Substitutions in a minibinder against fibroblast growth factor 2

The target is fibroblast growth factor 2 from Acroporidae: MDEPKQLIPGLFRLRNRHGHCLRVDDMGVRGTKDENDEYTVLEFESVGKEGIAIRGKSAARHVGIDSDGNLCSYGSFINDCVFIEQSTKRSSFTSFASRYSVGFYLGLRKDGRPKPGRKTAPGQKAVAFSKIVICGRMRTN

The starting binder, which is the first reference: QENFDGLTPEEFERLAEELYRELEGAFSEEEIAKYLDLDDDEDPTLPEGDNSPKMRLARRYARLIRARRRALAAAA

Here is the predicted structure of the unmutated complex.
Amino acid sequence: MDEPKQLIPGLFRLRNRHGHCLRVDDMGVRGTKDENDEYTVLEFESVGKEGIAIRGKSAARHVGIDSDGNLCSYGSFINDCVFIEQSTKRSSFTSFASRYSVGFYLGLRKDGRPKPGRKTAPGQKAVAFSKIVICGRMRTN
Amino acid sequence: QENFDGLTPEEFERLAEELYRELEGAFSEEEIAKYLDLDDDEDPTLPEGDNSPKMRLARRYARLIRARRRALAAAA
Repeated sequence: MDEPKQLIPGLFRLRNRHGHCLRVDDMGVRGTKDENDEYTVLEFESVGKEGIAIRGKSAARHVGIDSDGNLCSYGSFINDCVFIEQSTKRSSFTSFASRYSVGFYLGLRKDGRPKPGRKTAPGQKAVAFSKIVICGRMRTN
Repeated sequence: QENFDGLTPEEFERLAEELYRELEGAFSEEEIAKYLDLDDDEDPTLPEGDNSPKMRLARRYARLIRARRRALAAAA
């Protein structure tokens, strides 16, 4: 019953309205205002008809929300990693509702720490993200 | 009398999204930030005595969020 998962072409960052880019590494998930941080480079994957997964490119790990509302970095792709995109009337912002931990949203607090899912709701700056396309070639010197 | 206790997580998510979309139509971004910022653990602070339709909508949304917090606290 696993739904098909397919890479969506392109590289992105997610910046919430507090100004934090979503950062994923092997230690966890948090926000950062460092716009050059390689761990903020994300890939999106479609999951079945309506699902989306968010994968950190450098860490090769997925973002997810567990049933207790903890925002975590996952080494294996499981249901906790599946979100539903929810657009607002101001189409420049998107929220990511957990598909299986229903009522919890991907969120970053004002100080950049993960926002507990039990404290998330529509309308918060913490859960409203802009999807930033990374254009051109990224080269290190 | 609006009773938001007993909503399933799915009902809460759907109603919260609907009410917030209505709020975005009625409030400016600055007003939303001023009155409806939910980043702290506190309920939104709304001006007393303002009975405009948009403030009634905002109060309805705040009641929904409070009911959700009660439900989650009881489940913890």

All structures and binding effects here come from computation rather than measurement.

1. Problem: What does the substitution D41Y do in a binder loop? Solution: The variant is predicted to bind worse and is dropped. D41 packs against target K119 and forms a salt bridge with it. Tyrosine lacks the charge for that pairing, a plausible cause, though the variant cannot be placed reliably on the target.

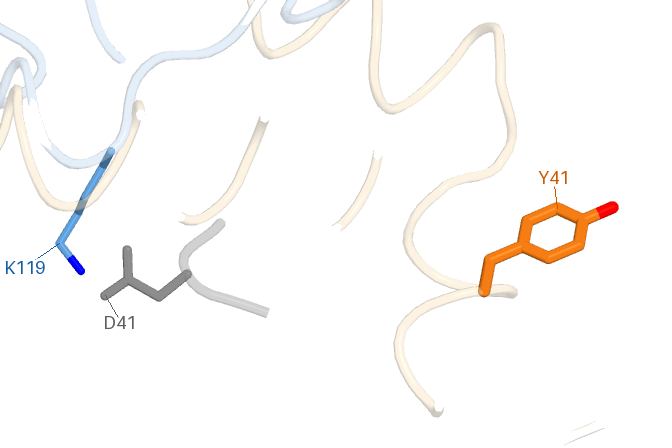
D41Y overlaid on the earlier pose near target K119, with the old side chain gray, the new one orange and target residues blue. Throughout, dashed lines are the polar contacts of just the one model drawn; the text counts only contacts that most of the models share.

2. Problem: How does P9F+E24W+G25E fare in binder helix 1? Solution: It underperforms in silico, so the reference stays. P9 rests on target V102, while E24 lies against target T88 and hydrogen-bonds to the K89 backbone; G25 has no lasting contact. The variant's pose is uncertain, and no single substitution can be blamed.

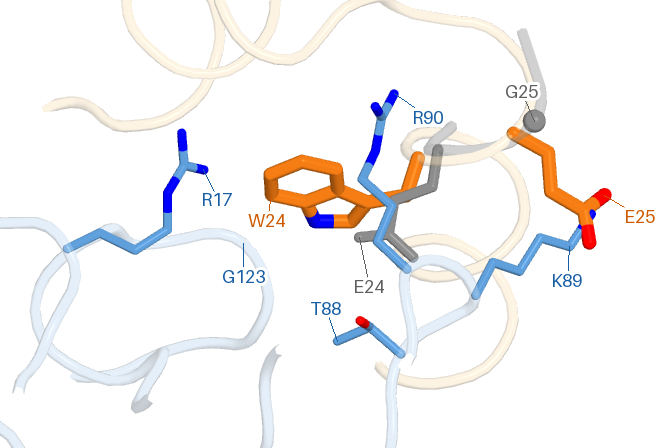
E24W+G25E overlaid on the earlier pose, near target T88, K89 and R90.

3. Problem: What follows from Y20F in helix 1? Solution: Predicted affinity is higher, and this becomes the reference. Both rings lie against target P122 and G123, a largely nonpolar patch that may suit a ring without a hydroxyl. Binder E17 and E24 gain hydrogen bonds to target Y105 and T88 respectively, while binder D39 loses its backbone bond to target K115.

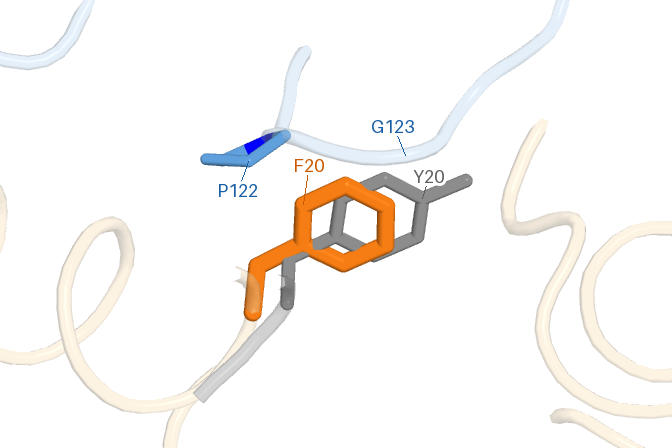
Y20F beside target P122 and G123.

4. Problem: What is the effect of Q1M+E17Q+G25D? Solution: The modelled interface improves, and all three are carried forward. In helix 1, Q17 hydrogen-bonds to target Q86, where E17 bonded to target Y105, and D25 adds a salt bridge with target K89. Position 1 stays out of steady contact. The new charge pair may contribute, but it is not tested alone.

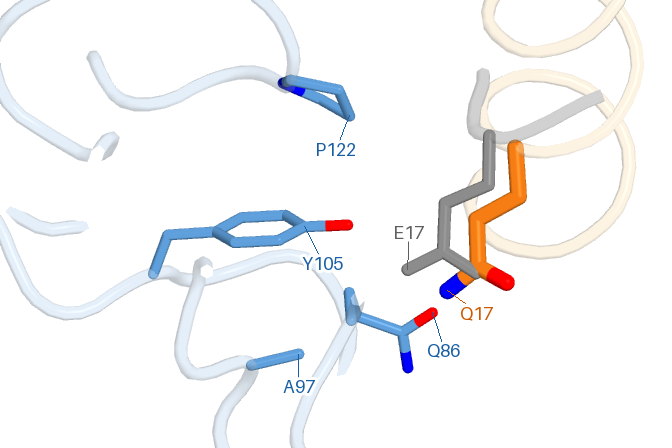
E17Q near target Q86, A97, Y105 and P122.

5. Problem: How does F20L compare with the reference? Solution: It is expected to hurt and is set aside. Leucine still meets target P122 and G123, but binder F27 loses its backbone hydrogen bond to target R90. A flat ring probably covers this patch better than a branched side chain.

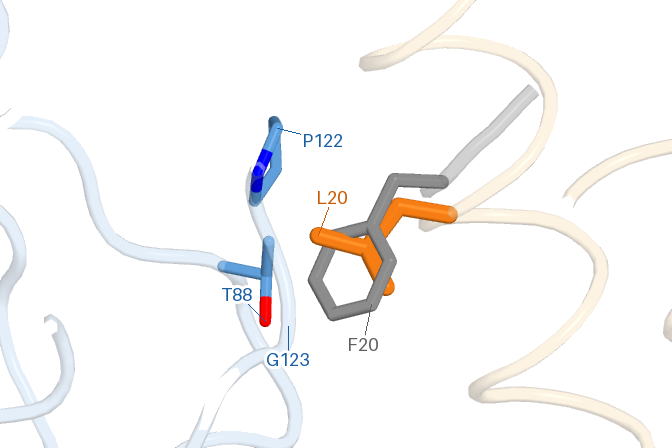
F20L near target T88, P122 and G123.

6. Problem: What happens with E10F+D37Q+L38N? Solution: Predicted affinity is lower, leaving the reference unchanged. F10 sits more fully on target V102 than E10 does. In the binder loop, however, Q37 keeps only the packing on target K125, giving up D37's hydrogen bond to that backbone and its contact with target Q124. N38 loses L38's backbone bond to target K115. The loop's losses may outweigh the gain.

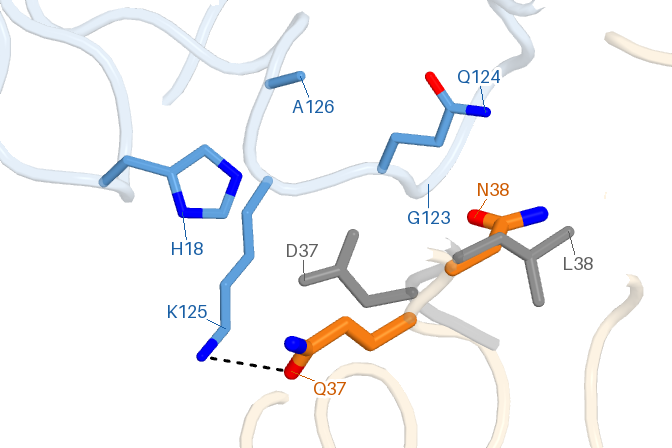
D37Q+L38N near target H18, Q124, K125 and A126.

7. Problem: What does E24K+E29K+Y61F do across the three helices? Solution: It is predicted to bind far worse and is discarded. In the reference, E24 contacts target T88 and R90, E29 hydrogen-bonds to target S91, and Y61 to the target P122 backbone. The variant has no dependable pose. Lysines near a basic surface and the missing hydroxyl are both plausible causes.

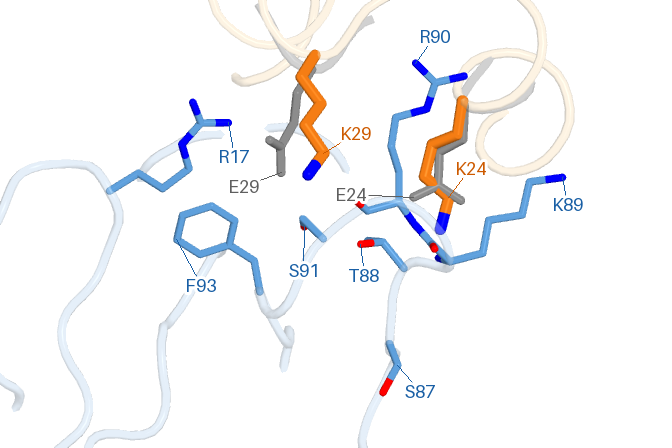
E24K+E29K overlaid on the earlier pose, near target R17, T88, R90 and S91.

8. Problem: How does E10R+R21E+L72Q fare? Solution: The modelled interface deteriorates sharply, so the reference stands. E10 and R21 only graze target V102 and Q86, whereas L72 in helix 3 packs against target F104 and R118. Polar glutamine may suit that spot poorly, but the pose is unresolved and the charge reversals could also matter.

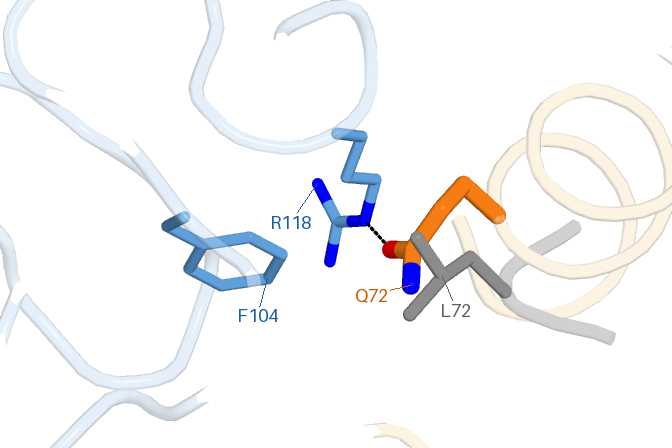
L72Q with target F104 and R118.

9. Problem: What comes of D40L+D41Q in the binder loop? Solution: Predicted affinity is much lower, and neither is kept. D40 and D41 form salt bridges with target R109 and K119 respectively, while their neutral replacements make no lasting contact. Nearby D37 also loses its bond to the target K125 backbone, suggesting that these charges anchor the loop.

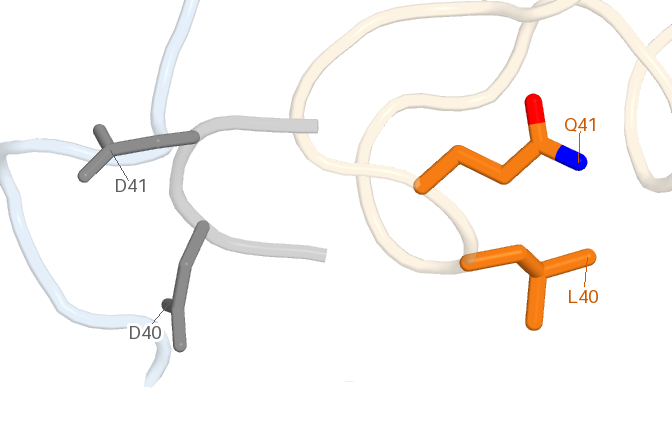
D40L+D41Q with the old binder overlaid on the new pose, and no target residue close enough to draw.

10. Problem: What does E24D do in helix 1? Solution: Predicted binding is about the same, and the reference is retained. Aspartate preserves the packing on target T88 and the backbone bond to target R90, and adds a hydrogen bond to T88. The contacts do not explain why this brings no advantage.

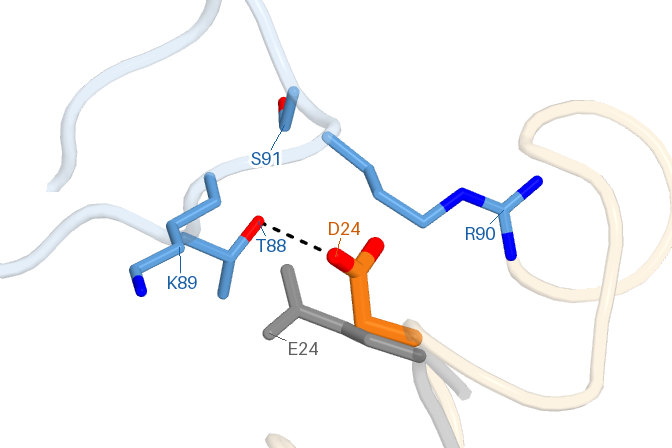
E24D near target T88, K89, R90 and S91.

11. Problem: What is the effect of E24Q+L38G? Solution: The pair outperforms in silico and joins the reference. Q24 hydrogen-bonds to target T88 but loses the bond to R90. G38 keeps the bond to target K115, which uses its backbone and needs no side chain. Binder E29 and I32 settle against target S91 and G123 respectively. Either substitution could be responsible.

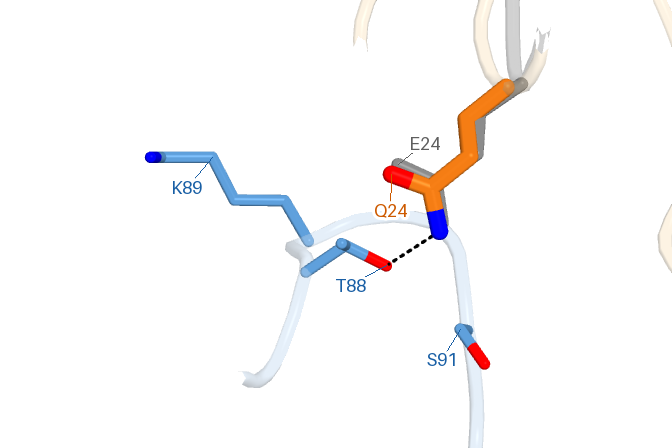
E24Q near target T88, K89 and S91.

12. Problem: How does D37Q fare alone? Solution: It is predicted to bind worse and is not adopted. In this reference, D37 forms a salt bridge with target K125. Q37 packs on target Q124 and K125 and bonds to the K125 backbone, but these neutral contacts apparently cannot replace the charge.

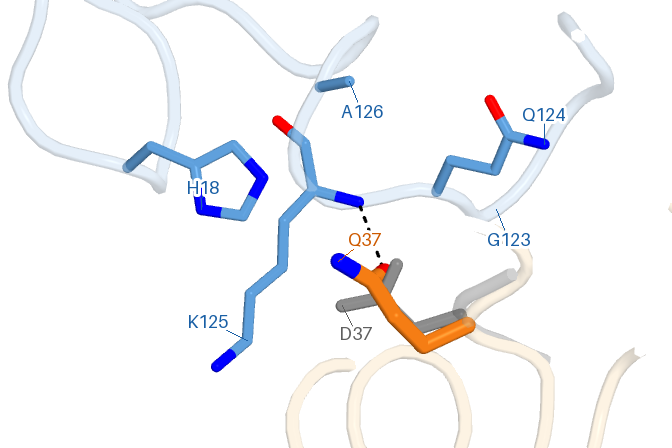
D37Q near target G123, Q124 and K125.

13. Problem: What follows from F20S? Solution: It is expected to hurt greatly, so F20 stays. Serine touches target P122 and hydrogen-bonds to the G123 backbone, but neither it nor binder I32 packs on G123 any longer. Together with tyrosine and leucine, this suggests that the patch favors a broad, wholly nonpolar ring.

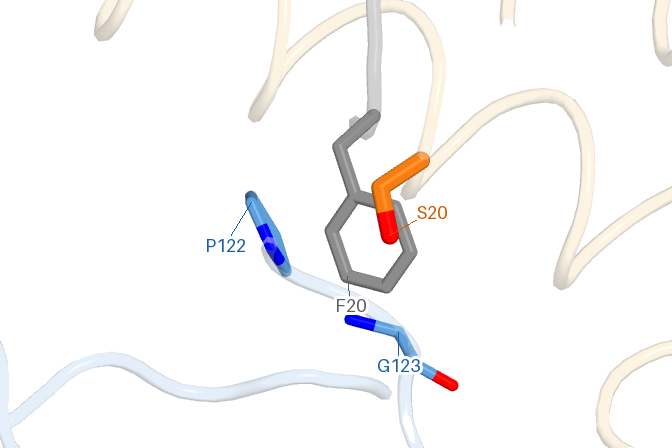
F20S beside target P122 and G123.

14. Problem: What does Y61I do in helix 3? Solution: The variant underperforms severely in silico and is dropped. Y61 hydrogen-bonds to the target P122 backbone, which isoleucine's side chain cannot do, and no reliable pose emerges. Phenylalanine in step 7 also lacks the hydroxyl, so that bond may matter, although the ring could too.

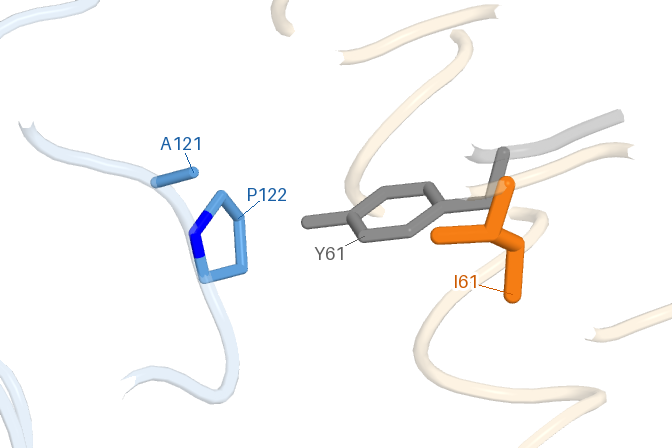
Y61I near target A121 and P122.

15. Problem: How does D25Y in helix 1 compare? Solution: Predicted affinity is higher, making this the reference. D25, by now paired with target R90, gives way to a tyrosine that packs against the same arginine. An aromatic face can lie favorably along arginine, perhaps gaining more than an exposed salt bridge does. Binder E29 also gains contact with target S92.

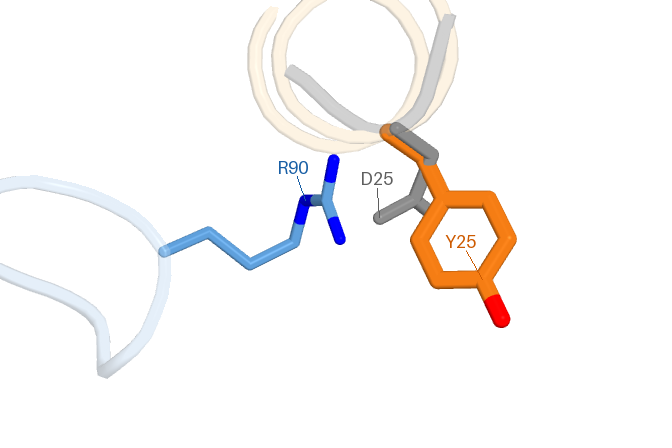
D25Y beside target R90.

16. Problem: What happens with E10L+A16M+R68H? Solution: The modelled interface improves, and all three are kept. L10, like E10, only brushes target V102, while M16 makes light new contact with target G103 and Y105. In helix 3, H68 packs on target G103 in place of R68's bond to the V102 backbone. Binder E13 also bonds to the G103 backbone. A closer fit here may be the reason, but the substitutions' shares are unknown.

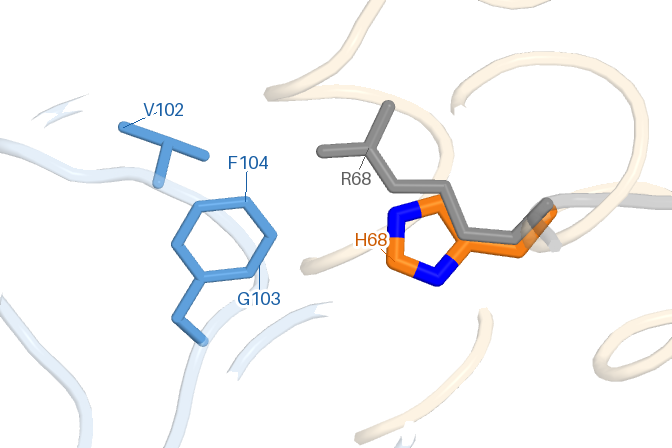
R68H near target V102, G103 and F104.

17. Problem: What is the effect of E13H+D41E+K54R? Solution: The variant is predicted to bind worse, and the reference holds. H13 still packs on target V102 and G103 but lacks E13's backbone partner, the hydrogen bond to G103. E41 keeps the charge yet loses the salt bridge with target K119, so length may matter there too. Position 54 has no steady contact either way.

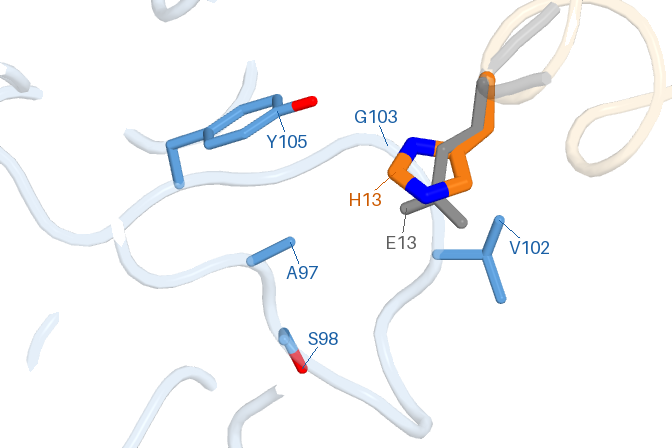
E13H near target V102, G103 and Y105.

18. Problem: How does Q24K+L36F+A76Q fare? Solution: Predicted affinity is far lower, and the variant is set aside. Position 24 retains its backbone bond to target R90, 36 still grazes target G123 and Q124, and 76 grazes target R118. Binder E13 loses its hold on target G103. These contacts hardly explain so large a drop, although lysine near target K89 and R90 may be repelled, as suspected in step 7.

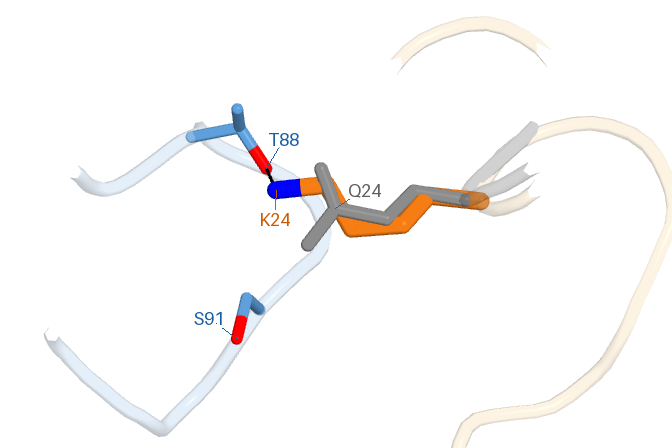
Q24K near target T88 and S91.

The best design is the reference from step 16, which has a confidently modelled interface and is predicted to bind far better than the start: MENFDGLTPLEFERLMQELFRELQYAFSEEEIAKYLDGDDDEDPTLPEGDNSPKMRLARRYARLIRAHRRALAAAA

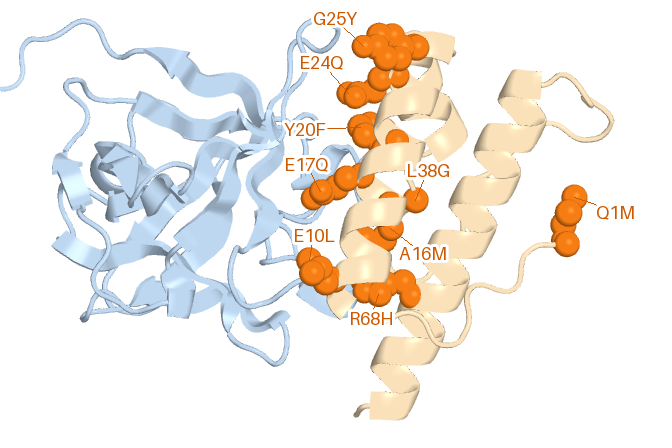
The final complex, with the target pale blue, the binder pale orange and side chains that differ from the start as orange spheres.

For this target, the predictions favor aromatic packing together with an acidic loop. The clearest preferences are binder F20 on target P122 and G123, Y25 on target R90, and Y61 bonding to the target P122 backbone. In the loop, they favor aspartate at binder 37 beside target K125, at 41 facing target K119 and, with less direct evidence, at 40 facing target R109 and K115.

Binder E13, E29 and L72 are changed only in combinations, but their contacts suggest keeping hydrogen-bonding glutamates at target G103 and at S91 and S92, and a nonpolar side chain on target F104. Binder 24 accommodates glutamate, aspartate or glutamine. The predictions argue against neutralizing the loop's aspartates, replacing the rings at 20 or 61 with smaller side chains and, more tentatively, putting lysine at 24 or 29 near the target's basic residues.